# Designing a minibinder against 7,8-dihydroneopterin aldolase

The target is 7,8-dihydroneopterin aldolase from Bacillota.

Target sequence: MDKIKLQEMAFYGHHGIDSEENTLGQRFFIDVEMDLDLSGAGESDNIEDSVNYAEVFSLVQSIAEGTPCKLLERVAGKINEEILARYSKVEEVATTVHKPSVPIHGILKDVSVTLHKKR

Starting binder: GSRYPQLPPTDEMLDKMLEAADVLEANIGNLEDPSIMRLARLAKYNYLLLRDEPITRTPDDFTVEEVREAIREMRAFIREAKRERQ

A model of the two together, with the target as the first chain:
């Protein structure tokens, strides 16, 4: 299946379970992968036959920088829900939310969650 | 390693980080409060990630003096990063 990918979208959000995270905020990085048929756009050169990824970026930004969520899964879930609701051409979406600043007793580089949603 | 933390922050993102530094500065006189100290330790951790520093310690390992220095350094670093873009 054909794909549109938006990779390493960087946002400053206040998501988290801990009150300190909600107060301070931090960087989050988001990947979105949309599965759709792009053969029509590939022939027509018409944006109406595709999905405008600048619009998708704005949609993701509004969620990532909007009302804080407690869970990364909730952030990814809201993005998936909104993409499928707004873009009927998209048959499946996968959203990954990265949180490199993980306040745990241990050393790691990054925590991420990936949620998939089919139409 | 992870390539995602390597992207430079935007001016808007740097502004939000500076706002976070202002919250910390307003509270730096009360590091005896465990919640304030936890906030300061998390901020230093975020700052190290912003600088792409190797992470070898957890926030709980940071001392009072280290978090005070990080708060001062954060503000200077963010302002310099904004200046270099102009």
């Amino acid at each position: 299946m054909d794909k549109i990918k938006l990779q390493e979208m960087a946002f400053y959000g206040h998501h988290g379970i801990d009150s300190e995270e909600n107060t301070l905020g931090q960087r989050f990085f988001i990947d979105v992968e949309m599965d759709l048929d792009l053969s029509g756009a590939g022939e027509s050169d018409n944006i109406e036959d595709s999905v405008n990824y600048a619009e998708v970026f704005s949609l993701v930004q509004s969620i990532a920088e909007g009302t804080p969520c407690k869970l990364l899964e909730r952030v990814a879930g809201k993005i998936n829900e909104e993409i499928l609701a707004r873009y009927s051409k998209v048959e499946e979406v996968a959203t990954t939310v990265h949180k490199p600043s993980v306040p745990i007793h241990g050393i790691l580089k990054d925590v991420s969650v990936t949620l998939h949603k089919k139409r | 390693g992870s390539r995602y933390p390597q992207l430079p922050p935007t001016d808007e993102m740097l502004d939000k980080m500076l706002e976070a530094a202002d919250v910390l500065e307003a509270n730096i006189g009360n590091l005896e409060d465990p919640s304030i100290m936890r906030l300061a330790r998390l901020a230093k951790y975020n700052y190290l990630l912003l600088r792409d520093e190797p992470i070898t310690r957890t926030p709980d390992d940071f001392t009072v003096e280290e978090v005070r220095e990080a708060i001062r350094e954060m503000r200077a670093f963010i302002r310099e990063a904004k200046r270099e873009r102009q």

All structures and outcomes here are computed predictions, and real binding may differ.

## Binder helices and the target strands

Design 1. Note: the combination M13F, Y45F and L49Q is expected to weaken the complex. In the starting binder, M13 lies against target A10, F11, Y12 and R27, Y45 meets target S101, and L49 reaches target R27, P100 and S101. The variant cannot be placed reliably, so the contacts offer no explanation.

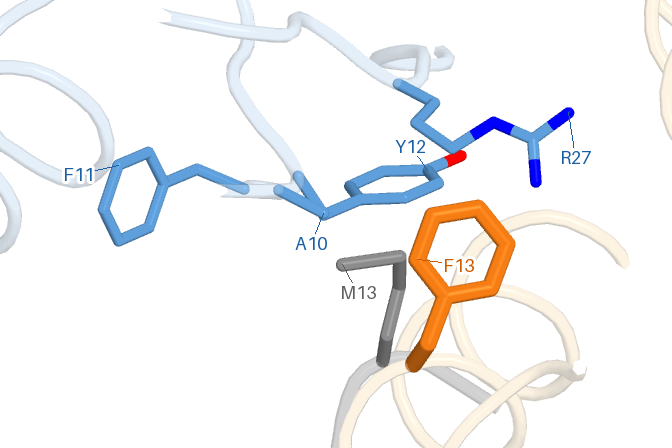
M13F beside target A10, F11, Y12 and R27, with the old side chain gray, the new one orange and the target blue. Throughout, dashed lines are the polar contacts of just the one model drawn; the text goes by what most predictions agree on, which may be fewer bonds.

Design 2. With L49F alone, binding is expected to increase greatly over the starting binder. On helix 2, leucine touches target P100 and S101 and makes a backbone hydrogen bond to R27. Phenylalanine instead rests against R27, F29 and P100, a patch that probably suits a broad hydrophobic ring. Binder L7 and P8 also gain contact with target R27. This becomes the running best.

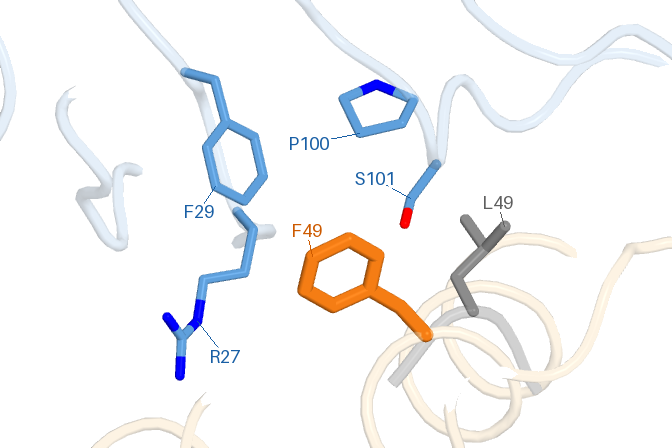
L49F with target R27, F29, P100 and S101.

Design 3. If the binder takes on L7A, K16M and A43S, engagement will likely be severely impaired. Binder L7 normally covers target A10 and R27, while K16 and, faintly, A43 meet target L24. Lost hydrophobic cover may matter, but no dependable pose emerges to confirm it.

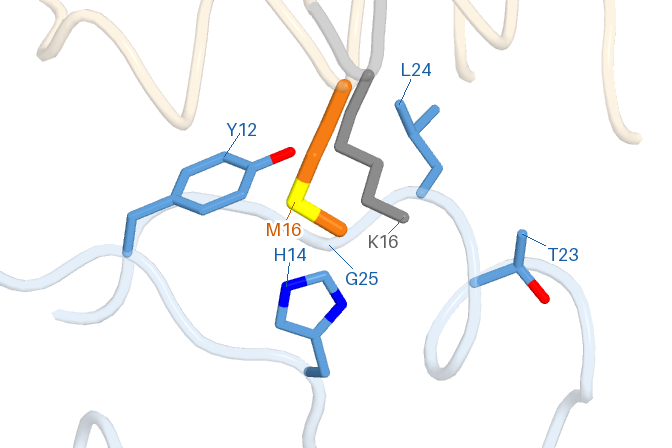
K16M laid onto the earlier pose, near target Y12, H14 and L24.

Design 4. Note: P8A with L42M is expected to weaken the complex substantially. The backbone hydrogen bond from binder position 8 to target R27 disappears. On helix 2, L42 nestles among target E21, L24, Q26, S101 and P103, whereas methionine keeps L24 and P103 and shifts toward E20. Either mutation could be responsible.

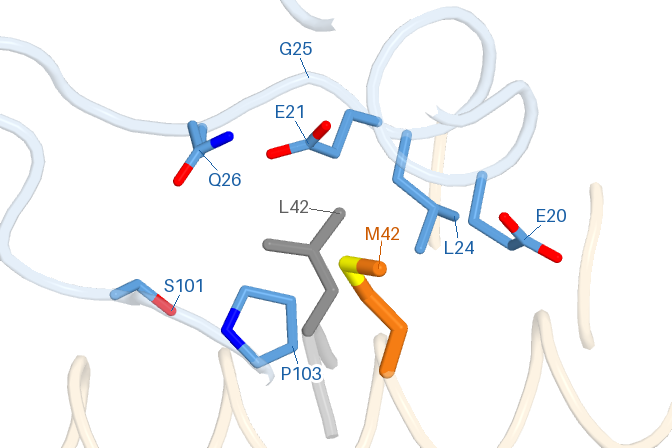
L42M with target E21, L24, Q26, S101 and P103.

Design 5. Once E19K and F49L are introduced, predicted binding falls far below the running best. Binder position 19 has no lasting target contact with either residue. Leucine at 49 gives up target F29, and binder L7 and P8 let go of target R27. This mirrors design 2, pointing to the reversion as the likelier cause.

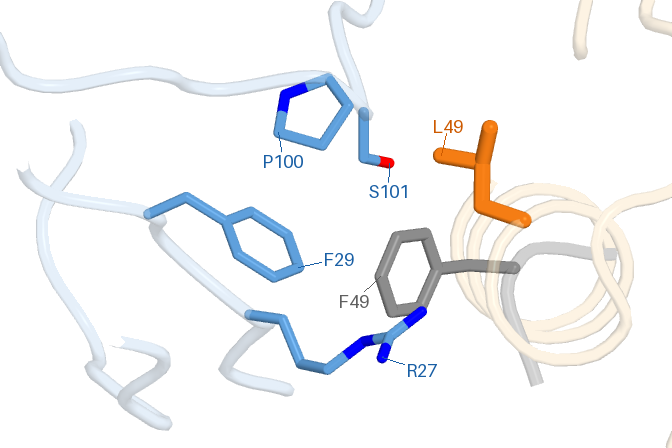
F49L with target R27, F29, P100 and S101.

## Helix 2 and the surrounding target surface

Design 6. If the binder adopts R3D and L42I, engagement will likely be impaired. Binder loop residue R3 hydrogen-bonds to target H98 and pairs with D110, while aspartate pairs with target K109 instead. Isoleucine at 42 loses target S101, perhaps because it branches closer to the backbone. The two effects cannot be separated.

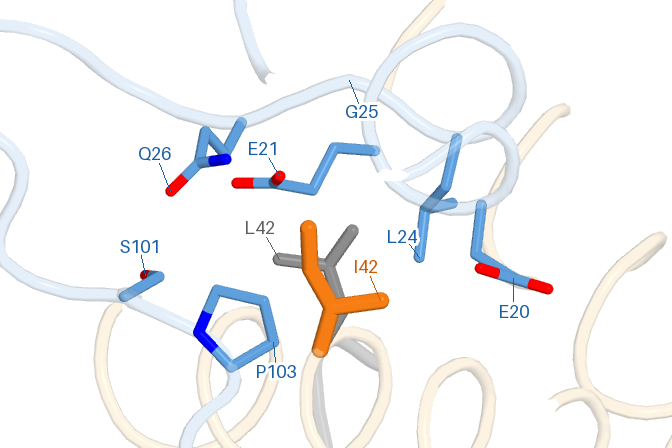
L42I with target L24, Q26, S101 and P103.

Design 7. Note: R38E with F49Y is expected to weaken the complex sharply. Binder R38 forms salt bridges with target D18 and E20, which would presumably repel glutamate. Tyrosine adds a hydroxyl to the ring that meets target R27, F29 and P100. With no trustworthy pose, both explanations remain tentative.

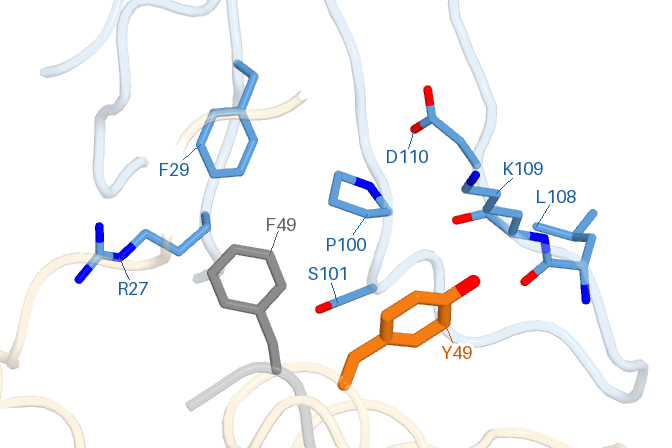
F49Y laid onto the earlier pose, near target R27, F29 and P100.

Design 8. With R38I and Y45V, binding is expected to drop well below the running best. Isoleucine still touches target D18 and E20 but cannot form salt bridges. Binder Y45 spans target S101, V102 and P103 and hydrogen-bonds to the I104 backbone, whereas valine reaches only S101. Both losses plausibly contribute.

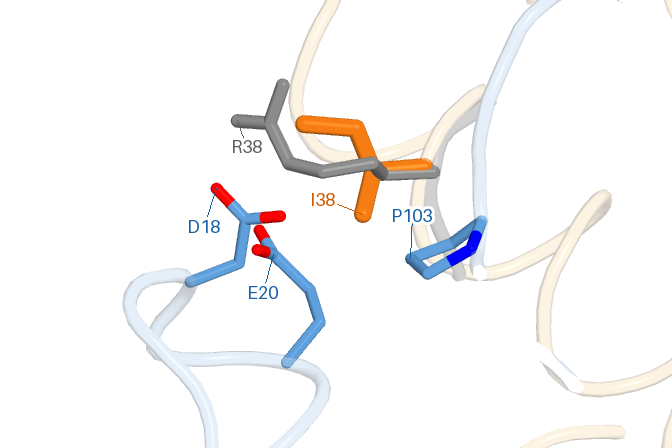
R38I with target D18, E20 and P103.

Design 9. If the binder takes on L42F, engagement will likely be much impaired. The ring keeps most of leucine's neighbors, but loses target S101 and adds E20. Farther away, binder L7 and P8 release target R27. Since this is the only mutation, the site appears sensitive to shape, and extra bulk may displace the binder.

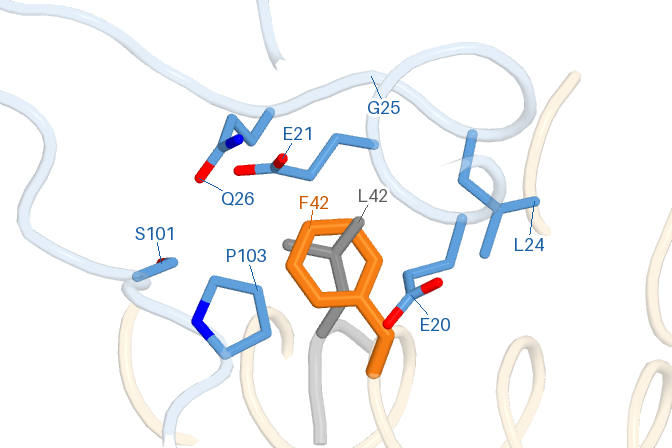
L42F with target E20, L24, Q26, S101 and P103.

## Binder loops and the interface rim

Design 10. Note: P9G, A40L and T63S together are expected to strengthen the complex. Binder P9 only grazes target R27, and glycine grazes Y12 as well. Positions 40 and 63 stay clear of the target. Binder T10 gains a hydrogen bond to target R27, although R3 loses its salt bridge to target D110. A more flexible loop may help, but no mutation is isolated. All three join the running best.

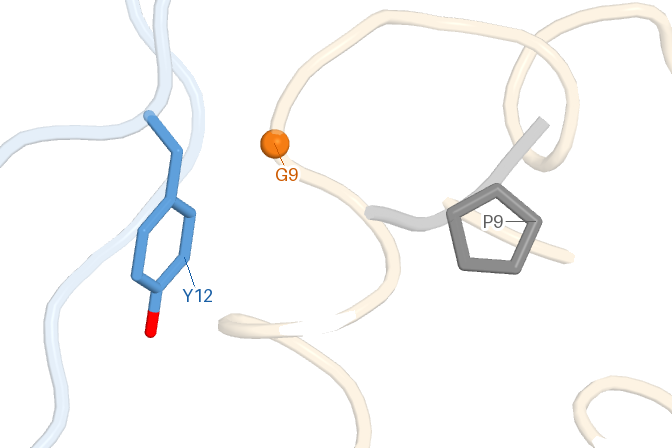
P9G near target Y12, with the old binder laid onto the new pose.

Design 11. Once P5L and F62M are added, binding is expected to rise above the running best. Both lie in binder loops and make no persistent target contact before or after, so the contacts do not explain the gain. Both are carried forward.

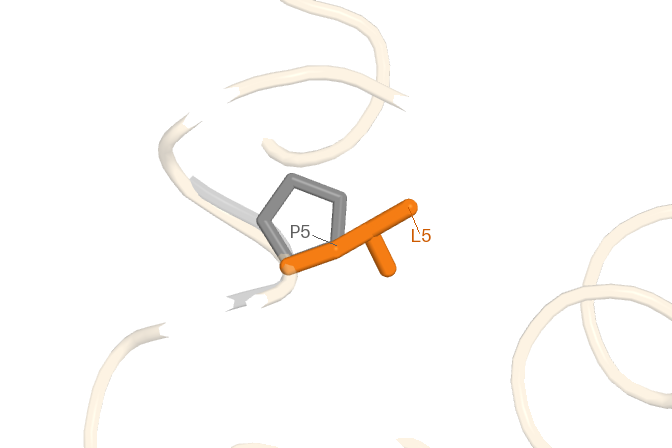
P5L, with no target residue close enough to be drawn.

## The target helix and strands

Design 12. If the binder acquires M17F, S35N and L39I, engagement will likely be impaired. Position 17 moves from brushing target L24 to resting on Y12. Asparagine at 35 touches target E20 without serine's hydrogen bond, while isoleucine at 39 keeps target E20 and L24. Binder N46 also loses its hydrogen bonds to target G25 and S101, so weakened polar anchoring is a possible cause.

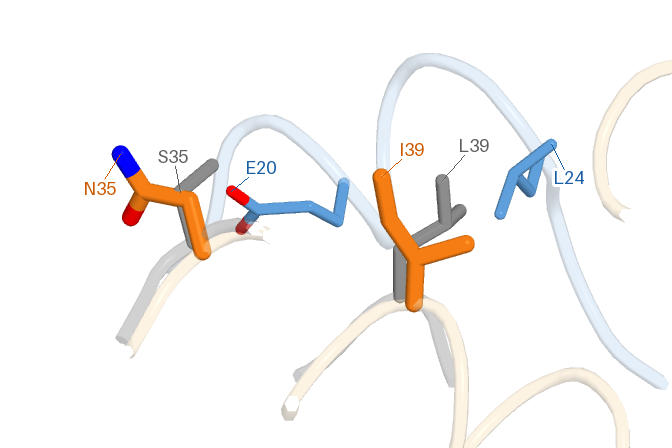
L39I and S35N with target E20 and L24.

Design 13. Note: E12V with F49M is expected to leave the complex about as strong as before. Valine keeps contact with target Y12 but loses glutamate's hydrogen bond to H14. Methionine retains target R27 and F29 while losing P100. Reaching F29, which leucine fails to do, may matter more than aromaticity, though the mutations could offset each other. The running best is unchanged.

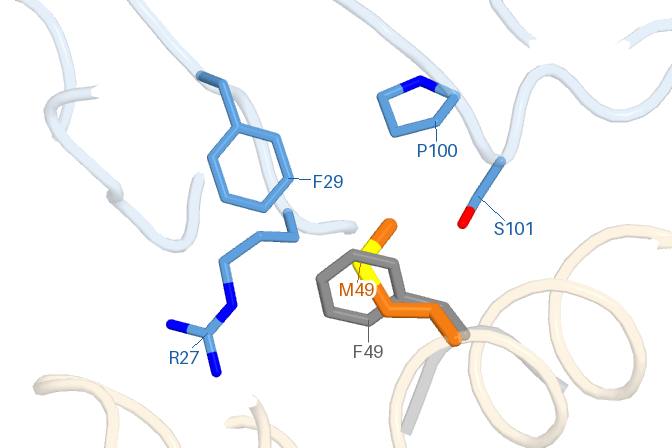
F49M with target R27, F29, P100 and S101.

## The target loop around P103

Design 14. With R41Q, binding is expected to decrease relative to the running best. On helix 2, R41 extends along target P103, I104 and H105 and hydrogen-bonds to the P103 backbone. Glutamine hydrogen-bonds to H105 instead and loses I104, while binder Y45 loses its bond to the I104 backbone. Arginine's reach and guanidinium group seem to fit this loop better.

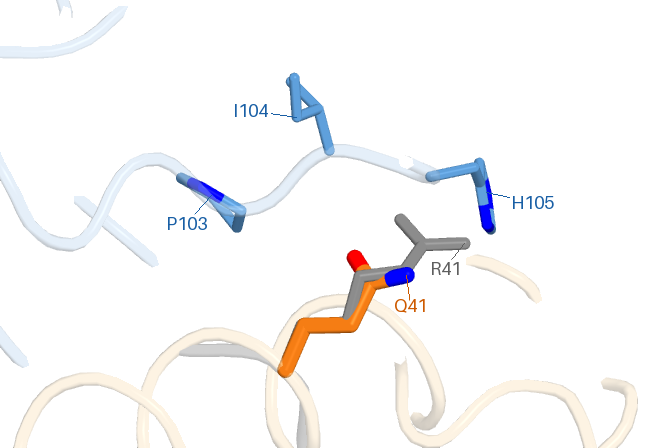
R41Q with target P103, I104 and H105.

Design 15. If the binder takes on A20G and R41E, engagement will likely be heavily impaired. Glycine removes the methyl group resting on target L24 and may loosen helix 1. Glutamate, like glutamine, bonds to target H105 rather than the P103 backbone. The larger penalty could reflect either the glycine or the negative charge.

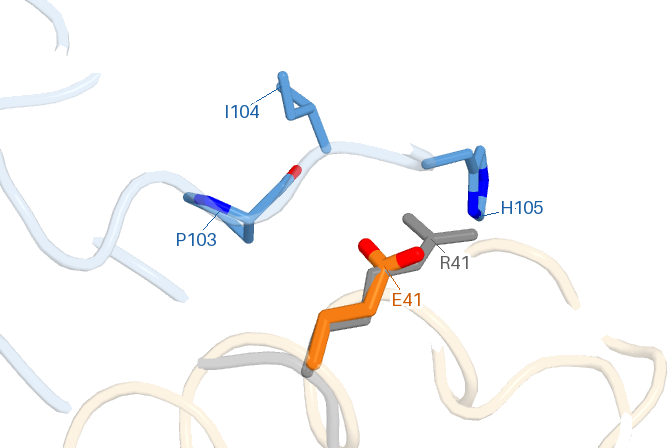
R41E with target P103, I104 and H105.

Design 16. Note: G9V with L42M is expected to weaken the complex considerably. Valine loses the faint contact with target Y12, and binder T10 loses its hydrogen bond to target R27. Methionine misses target S101, as every replacement for L42 has. Both regions are disturbed, so blame cannot be assigned.

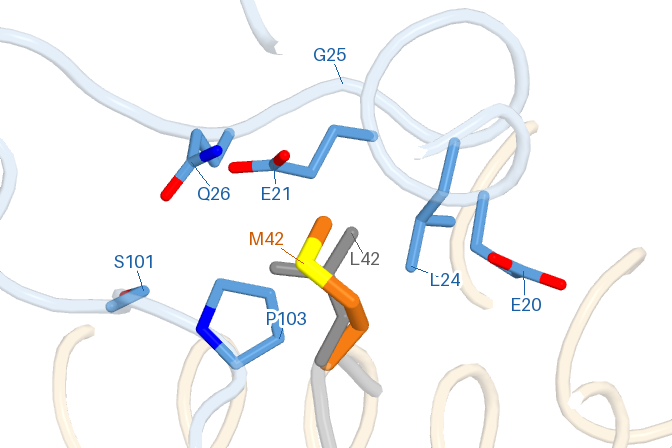
L42M with target L24, Q26, S101 and P103.

Design 17. Once Y4W, R41K and I55W are made, predicted binding falls far short of the running best. Position 4 still meets target F29, and position 55 still only skims the target around I107. Lysine keeps just P103 of arginine's target partners and loses the backbone hydrogen bond. Positive charge alone may not suffice, although the tryptophans could also contribute.

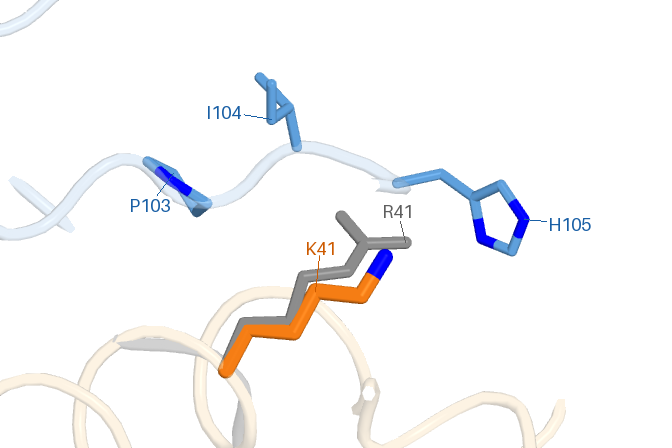
R41K with target P103, I104 and H105.

Design 18. If the binder adopts L7E, Y45R and I55M, engagement will likely suffer greatly. Glutamate loosens the hold of position 7 on target A10 and R27 and loses F29. Arginine at 45 hydrogen-bonds to the target backbone at V102, G106 and L108, but gives up tyrosine's packing against V102 and P103. Position 55 remains marginal. The new bonds apparently do not repay the lost hydrophobic contact.

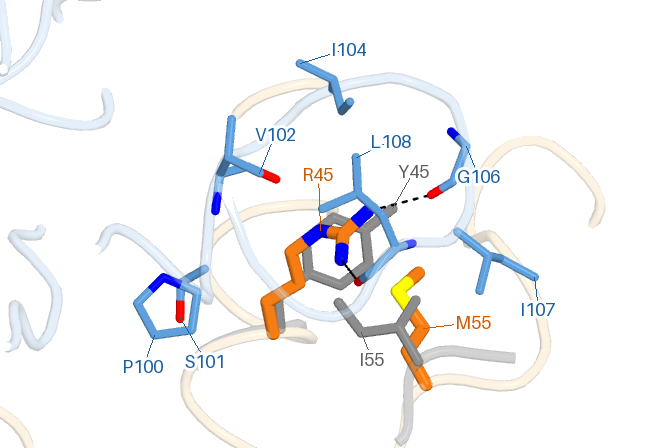
Y45R and I55M with target S101, V102, I104, G106, I107 and L108.

## The target's charged residues and F29

Design 19. Note: M17E, R38Y and F49L together are expected to weaken the complex severely. Glutamate gains a salt bridge to target R27, but tyrosine gives up those to target D18 and E20, and leucine again misses target F29. These losses probably outweigh the new charge pair.

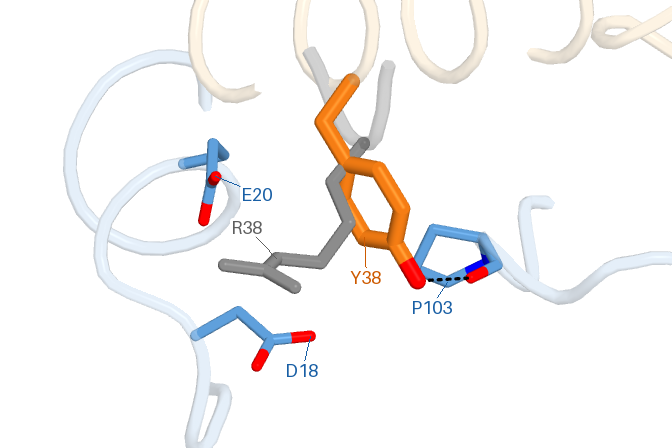
R38Y with target D18, E20 and P103.

## What this target wants from a binder

The best design overall is design 11, carrying P5L, P9G, A40L, L49F, F62M and T63S. It is predicted to bind far better than the starting binder, with a confidently modelled interface.

Final binder: GSRYLQLPGTDEMLDKMLEAADVLEANIGNLEDPSIMRLLRLAKYNYLFLRDEPITRTPDDMSVEEVREAIREMRAFIREAKRERQ

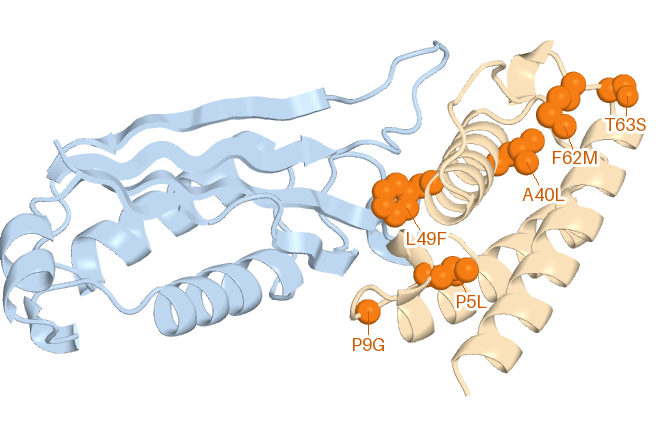
The final complex, with the target pale blue, the binder pale orange and side chains that differ from the start as orange spheres.

The predictions favor an interface carried by binder helix 2. Single mutations give the clearest evidence: phenylalanine at 49 for target R27, F29 and P100, leucine at 42 between target L24 and P103, and arginine at 41 along target P103 to H105. Methionine may also serve at 49.

Combined mutations suggest keeping binder R38 opposite target D18 and E20, Y45 along target S101 to I104, and the hydrogen bonds of S35 and N46. They also favor a hydrophobic L7, with P8, G9 and T10 holding the binder close to target R27.

The predictions argue against returning to leucine at 49, reshaping position 42, replacing either R38 or R41, and trading hydrophobic packing for extra polar contacts.